# Reading an antibody interface on a fibronectin type-III domain protein

The surface we examined was a patchwork of strands and loops on a fibronectin type-III domain-containing protein from Jejuia pallidilutea. An antibody Fv covered it, with the heavy chain mostly over an acidic loop and the light chain along a neighboring stretch of small polar and hydrophobic residues.

Target sequence: MIFEWEASEIAESYTVFVTNLVDGTSIQQDSNEDKIGIVLDRATPYAWYVVSKRGTVTAESETWKFYNSGPGVETHAPFPATINAPAMAASVNSGNVTLRWTGSDVDNDIASYDVYLGTNNNPDIHAADVTASALNVSVTSGTIYYWKIVTKDAVGNTSMSGIFQFRVL

Starting Fv: VH: EVQLVQSGAEVKKPGASVKVSCKASGYTFTDYVISWVRQAPGQRLEWMGYIFINVGYTKYNEKFTGRVTITRDTSASTAYMELSSLRSEDTAVYYCARSGEHNGSPVIGLFAYWGQGTLVTVSS VL: DIQMTQSPSSLSASVGDRVTITCRASQDIYQPLNWYQQKPGKAPKLLLYYNDELASGVPSRFSGSGSGTDYTLTISSLQPEDFATYFCQQFYRPPLTFGGGTKVEIK

Numbering ran sequentially along each chain, without an antibody numbering scheme. Binder residues were labelled heavy or light, and their contact partners all belonged to the target. Every structure and binding effect was predicted by computation, and nothing was measured.

## 1. Heavy H102Y/P106E

We began in CDR-H3, where heavy His102 grazed Arg100 and Ser133, and heavy Pro106 had no lasting partner. The design came out level with the start in silico and was set aside. The tyrosine hydrogen-bonded to Arg100, but light Glu53 lost its salt bridge there, perhaps an even trade. The new glutamate found no steady contact.

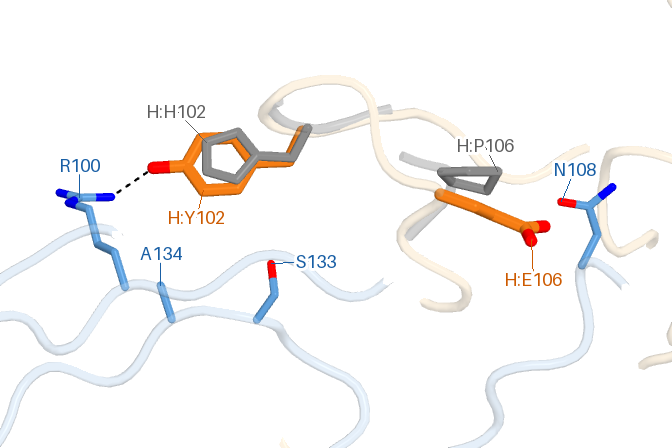
Heavy H102Y/P106E near target Arg100 and Ser133, with old side chains gray, new ones orange and target residues blue. Throughout, dashed lines are the polar contacts of just the one model drawn; the text goes by what most predictions agree on, which may be fewer bonds.

## 2. Light Y30D/F91D

Light Tyr30 lay against His126, Leu135, Asn136 and Val137, pairing backbones with Asn136. Light Phe91 covered Ala132, and its backbone bonded to Thr131. The predicted loss was large. The complex could not be modelled reliably, though swapping rings for charges on a largely nonpolar surface offered a plausible cause.

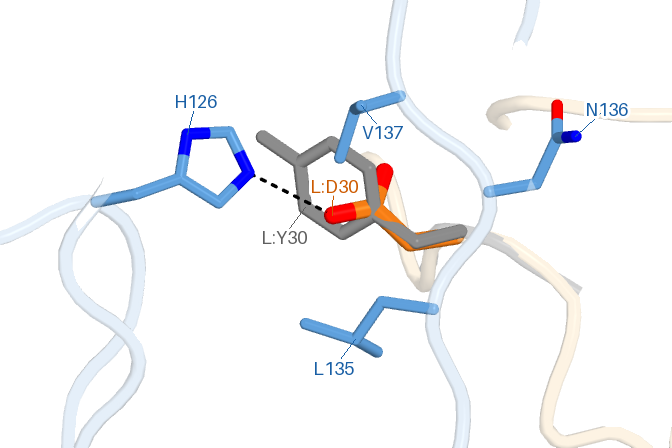
Light Y30D beside target His126, Leu135, Asn136 and Val137.

## 3. Heavy F52R/I108D, light F91L/Y92W

Heavy Phe52 spanned Asp109, Ile110, Ala111 and Ala154, and heavy Ile108 also met Ala111. Beside light Phe91, light Tyr92 covered Ala127, Val130 and Leu135 and paired backbones with Thr131. This design underperformed badly in silico. Its placement was too uncertain to read contacts from; burying charges near Ala111 may have contributed.

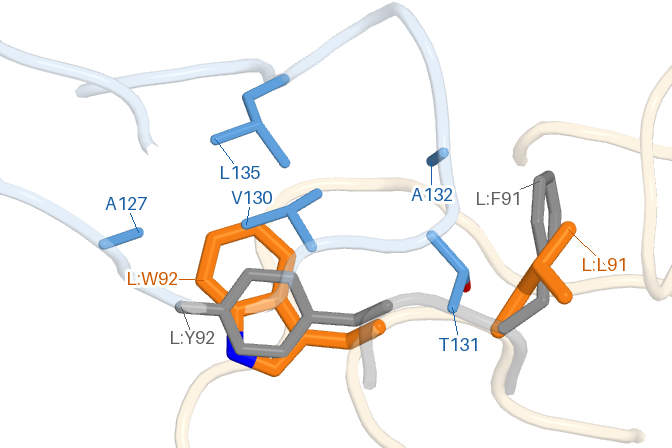
Light Y92W/F91L, overlaid on the earlier design's pose, with target Val130, Thr131, Ala132 and Leu135.

## 4. Heavy N54S, light Q31H

Heavy Asn54 hydrogen-bonded to the Asp107 backbone, while light Gln31 rested against Asn136. The computed effect was neutral, so the start remained the current lead. Serine reached the backbones of Asp107 and Asn108, and histidine still met Asn136. Apparently each could do its predecessor's job.

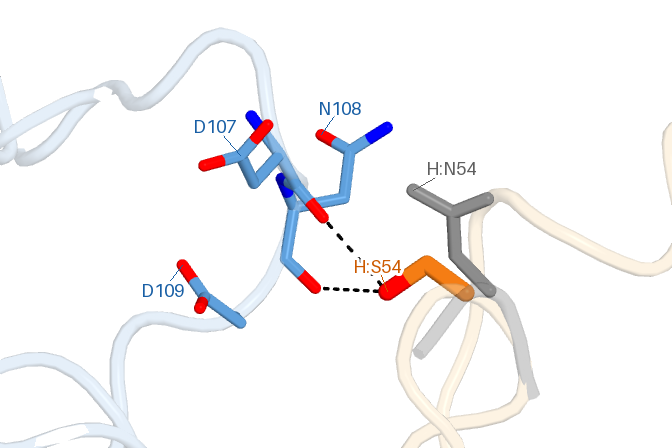
Heavy N54S at target Asp107 and Asn108, with the old binder overlaid on the new pose.

## 5. Heavy Y57H/H102N/S105G, light F91D

Heavy Tyr57 leaned on Ala154 and Val155, and heavy Ser105 bonded to the Gly103 backbone. Heavy His102 skirted Arg100 and Ser133, and light Phe91 sat over Ala132. The combination was computed to be unfavorable.

Histidine bonded to the Ala154 backbone but left Val155, asparagine only brushed Ser133, and glycine dropped the Gly103 bond. Aspartate held Thr131 through its backbone yet uncovered Ala132, while light Tyr50 lost its hold on Ala132 and Ser133. The cost was probably shared.

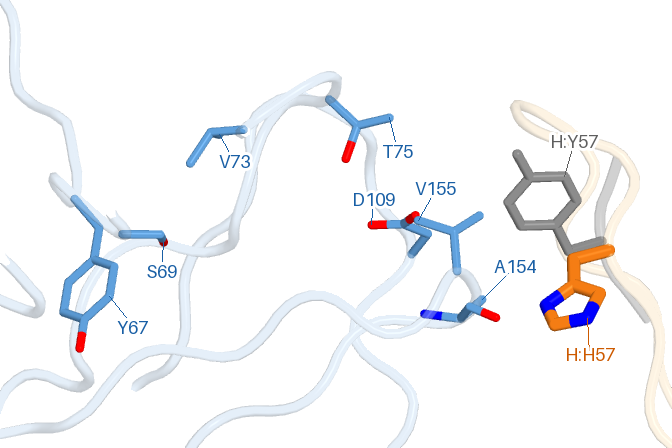
Heavy Y57H beside target Ala154 and Val155.

## 6. Heavy V55F/S105D, light Y50F/Y92F

Heavy Val55 touched Asp109, heavy Ser105 bonded to Gly103, and light Tyr92 covered the Val130 patch. Light Tyr50 lay across Ala132 and Ala134 and hydrogen-bonded to both the backbone and side chain of Ser133. A large predicted loss followed.

Heavy Phe55 added Asp107, and light Phe92 kept the tyrosine's contacts. However, light Phe50, lacking a hydroxyl, released Ser133, and heavy Asp105 released Gly103. Bonds from heavy Asp31 to Asn108 and light Phe91 to Thr131 also vanished, suggesting that extra packing could not replace polar anchors.

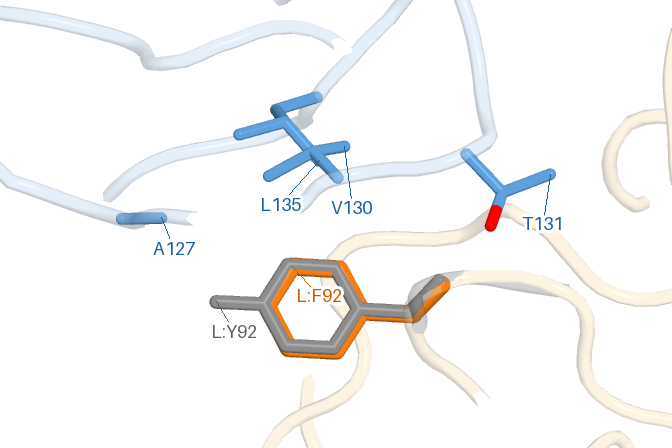
Light Y92F against target Ala127, Val130, Thr131 and Leu135.

## 7. Heavy F52I/N103D

Heavy Phe52 stretched from Asp109 to Ala154, whereas heavy Asn103 only skimmed Asn84 and Thr102. The pair outperformed the start in silico and became the current lead.

Isoleucine kept just Asp109 and Ala111, but the aspartate formed a salt bridge with Arg100. Heavy His102 now bonded to that arginine too, and heavy Ile108 reached Thr131. Charge pairing seemed the likeliest benefit, although the mutations were not separated.

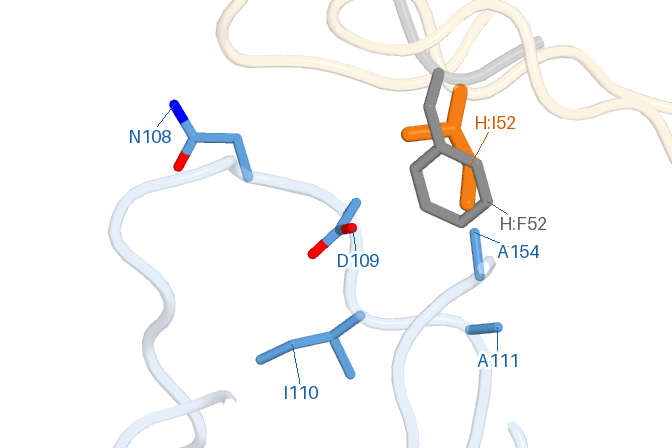
Heavy F52I near target Asp109, Ile110, Ala111 and Ala154.

## 8. Heavy I52M/H102F

In the current lead, heavy Ile52 met Asp109 and Ala111, and heavy His102 both pressed against and bonded to Arg100. We saw no appreciable predicted change, and neither mutation was kept. Methionine extended to Ala154, while phenylalanine stayed against Arg100 without a hydrogen bond. That added packing may have offset the losses, which included the links from heavy Ser105 to Gly103 and light Glu53 to Arg100.

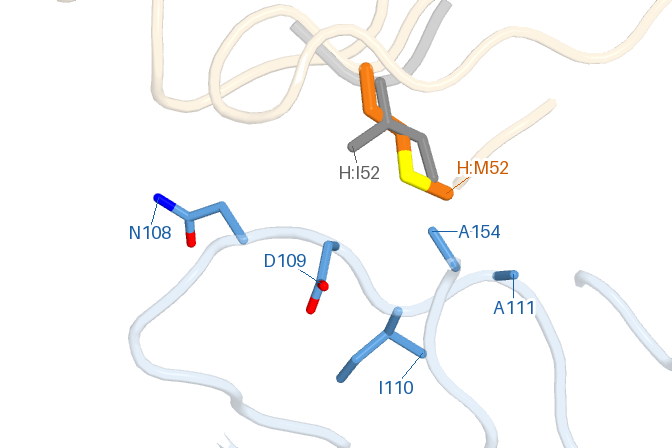
Heavy I52M with target Asp109, Ala111 and Ala154.

## 9. Heavy I52F/V55T/L110I, light F91P

Heavy Ile52 and Val55 shared Asp109, heavy Leu110 had no regular partner, and light Phe91 engaged Thr131 and Ala132. In silico, this design underperformed the current lead.

Phenylalanine recovered its original contacts, threonine kept Asp109, and heavy Ile110 remained unengaged. Proline preserved the Thr131 bond but left Ala132. Light Tyr30 also slipped off His126 and the side of Asn136, and heavy Ile108 off Thr131, so the proline may have disturbed neighboring loops.

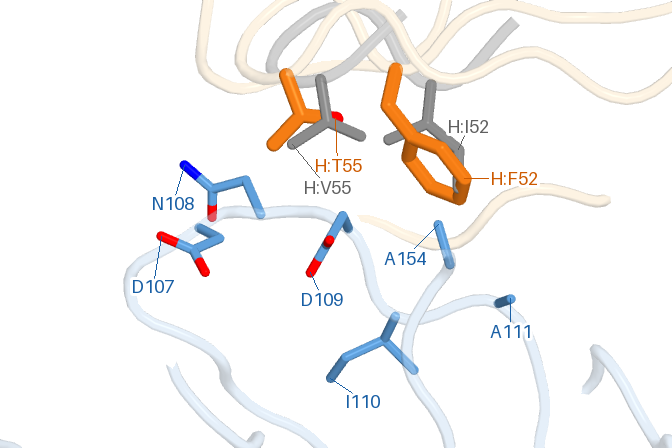
Heavy I52F/V55T near target Asp109, Ala111 and Ala154.

## 10. Heavy N54K, light L96F

Heavy Asn54 held the Asp107 backbone, and light Leu96 sat at the edge of Thr131. Together the mutations gave a predicted loss. Lysine merely brushed Val106 and Asp107, while phenylalanine settled against Thr131 and heavy Ile108 left it. Even beside an acidic loop, a long cation seemed a poor substitute for a short hydrogen-bonding group.

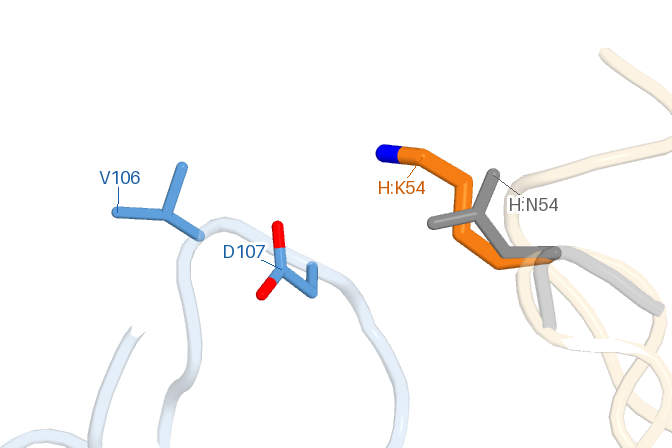
Heavy N54K near target Val106 and Asp107, with the old binder overlaid on the new pose.

## 11. Heavy S105T, light F91L

Here heavy Ser105 bonded to Gly103, and light Phe91 engaged Thr131 and Ala132. These conservative mutations were computed to be unfavorable. Both replacements kept those contacts, and leucine even added a backbone bond to Ala132. Heavy His102 gained a bond to Ser133 as heavy Ile108 lost Thr131. The contacts did not clearly explain the result.

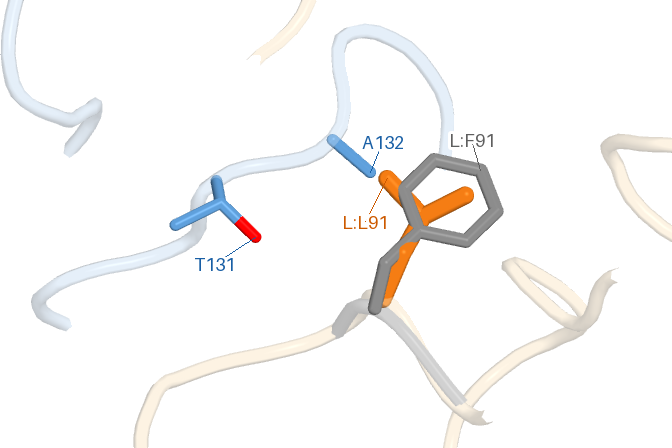
Light F91L beside target Thr131 and Ala132.

## 12. Heavy Y50M/I52H/V107H, light P94D

Heavy Tyr50 grazed Ala111, heavy Ile52 met Asp109 and Ala111, and heavy Val107 skimmed Thr131 through Ser133. Light Pro94 rested on Thr131. The design underperformed in silico.

Heavy Met50 and His107 found no stable partners, heavy His52 exchanged Ala111 for Ala154, and the aspartate scarcely reached Thr131. Heavy His102 also lost its Arg100 bond. Several small losses probably added up.

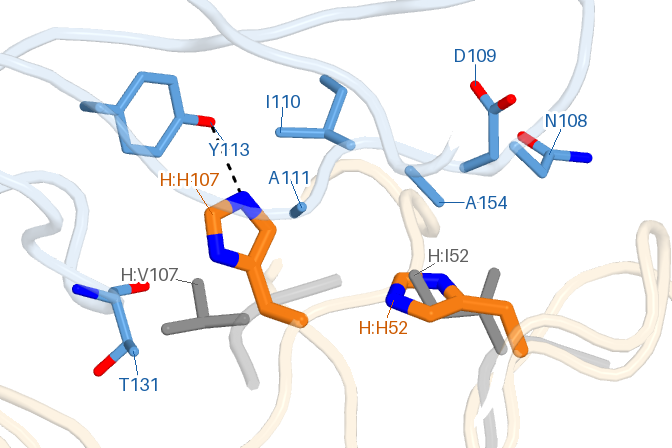
Heavy I52H/V107H near target Asp109, Ala111, Thr131 and Ala154.

## 13. Light F91Q/P94W

Light Phe91 and Pro94 both contacted Thr131, with the phenylalanine also covering Ala132. Replacing them was computed to be strongly unfavorable. Glutamine kept only the backbone bond, and tryptophan still lay on Thr131. Across the interface, heavy Ile52 lost Ala111, heavy His102 its Arg100 bond, and heavy Ile108 Thr131. The bulky indole might have shifted the whole fit.

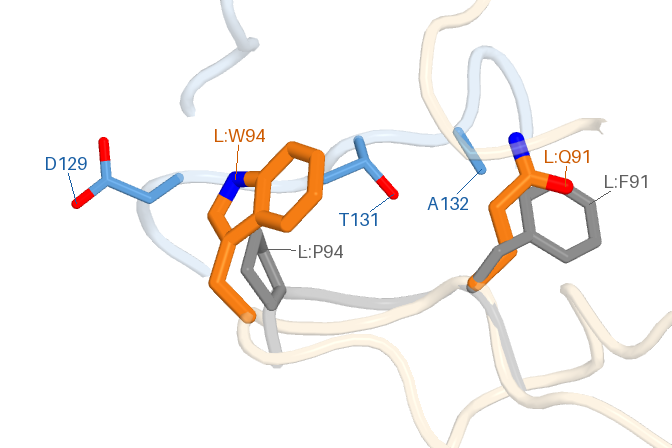
Light F91Q/P94W around target Asp129, Thr131 and Ala132.

## 14. Light Y50M/Y92A

Light Tyr50 gripped Ala132 through Ala134, and light Tyr92 covered Ala127, Val130 and Leu135 while bonding to Thr131. The predicted loss was severe. Methionine retained only Ala134, alanine only the backbone pairing with Thr131, and light Arg93 lost its bond to Ala128. Losing the Ser133 bonds while exposing the hydrophobic patch probably explained the size of the drop.

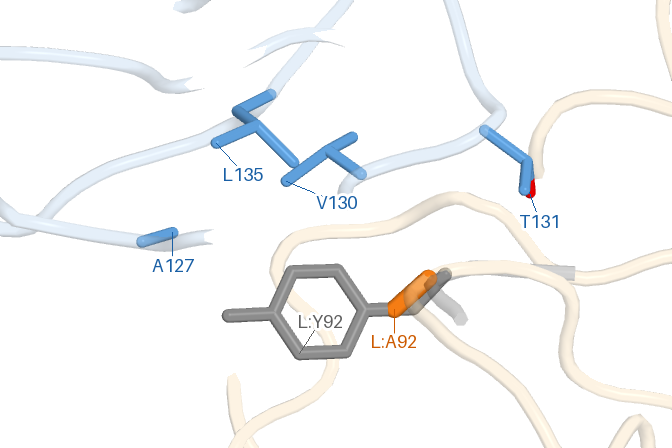
Light Y92A facing target Ala127, Val130, Thr131 and Leu135.

## 15. Heavy H102Y, light Q31S/Y92L/L96F

Heavy His102 engaged Arg100, light Gln31 touched Asn136, light Tyr92 covered the Val130 patch, and light Leu96 bordered Thr131. The result was a predicted gain, making this the current lead.

Tyrosine maintained the Arg100 contacts, although light Glu53 lost its salt bridge. Serine drew back from Asn136, and leucine kept Val130 and the Thr131 backbone bonds. Phenylalanine pressed against Thr131, this time with heavy Ile108 still in place. Fuller enclosure of Thr131 may have helped, but no mutation could be credited alone.

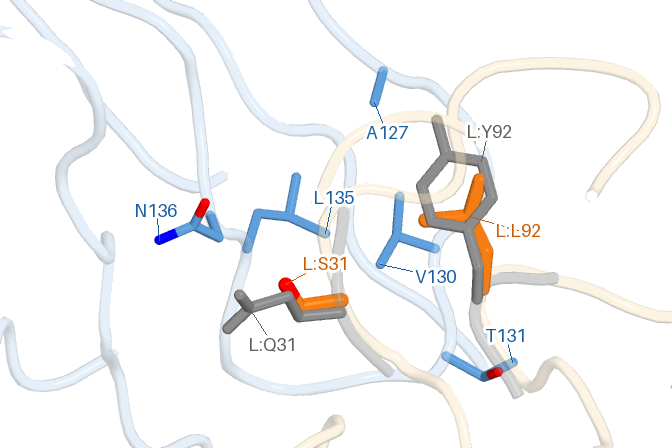
Light Y92L/Q31S near target Val130, Thr131, Leu135 and Asn136.

## What the predictions favored

Design 15 was the best overall, carrying heavy F52I/H102Y/N103D and light Q31S/Y92L/L96F. It outperformed the start in silico, with a confidently modelled interface.

Final Fv: VH: EVQLVQSGAEVKKPGASVKVSCKASGYTFTDYVISWVRQAPGQRLEWMGYIIINVGYTKYNEKFTGRVTITRDTSASTAYMELSSLRSEDTAVYYCARSGEYDGSPVIGLFAYWGQGTLVTVSS VL: DIQMTQSPSSLSASVGDRVTITCRASQDIYSPLNWYQQKPGKAPKLLLYYNDELASGVPSRFSGSGSGTDYTLTISSLQPEDFATYFCQQFLRPPFTFGGGTKVEIK

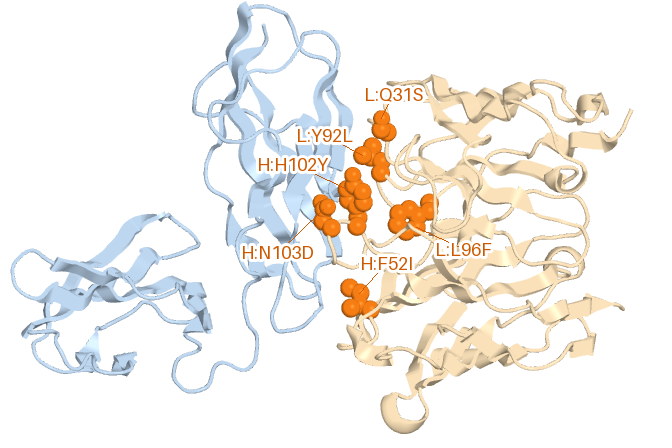
The final complex, with the target pale blue, the binder pale orange and side chains that differ from the start as orange spheres.

Along target Val130 to Asn136, the predictions favored backbone hydrogen bonds surrounded by nonpolar side chains. That meant tyrosine at light 30 over His126 and Leu135, tyrosine at light 50 for Ser133, and phenylalanine at light 91 over Ala132. Leucine sufficed at light 92 for Val130, while light Pro94, light Phe96 and heavy Ile108 enclosed Thr131.

At target Arg100, they favored an acid at heavy 103 beside a hydrogen-bonding ring at heavy 102. The Gly103 to Ala111 stretch suited short polar residues at heavy 54 and 105 and a moderate hydrophobe at heavy 52.

Since mutations always came in groups, the warnings remained inferences. Every design that replaced light Tyr50 or Phe91 underperformed in silico. The predictions also argued against charges on the nonpolar patches, alanine at light 92, and long or bulky replacements at heavy 54 and light 94.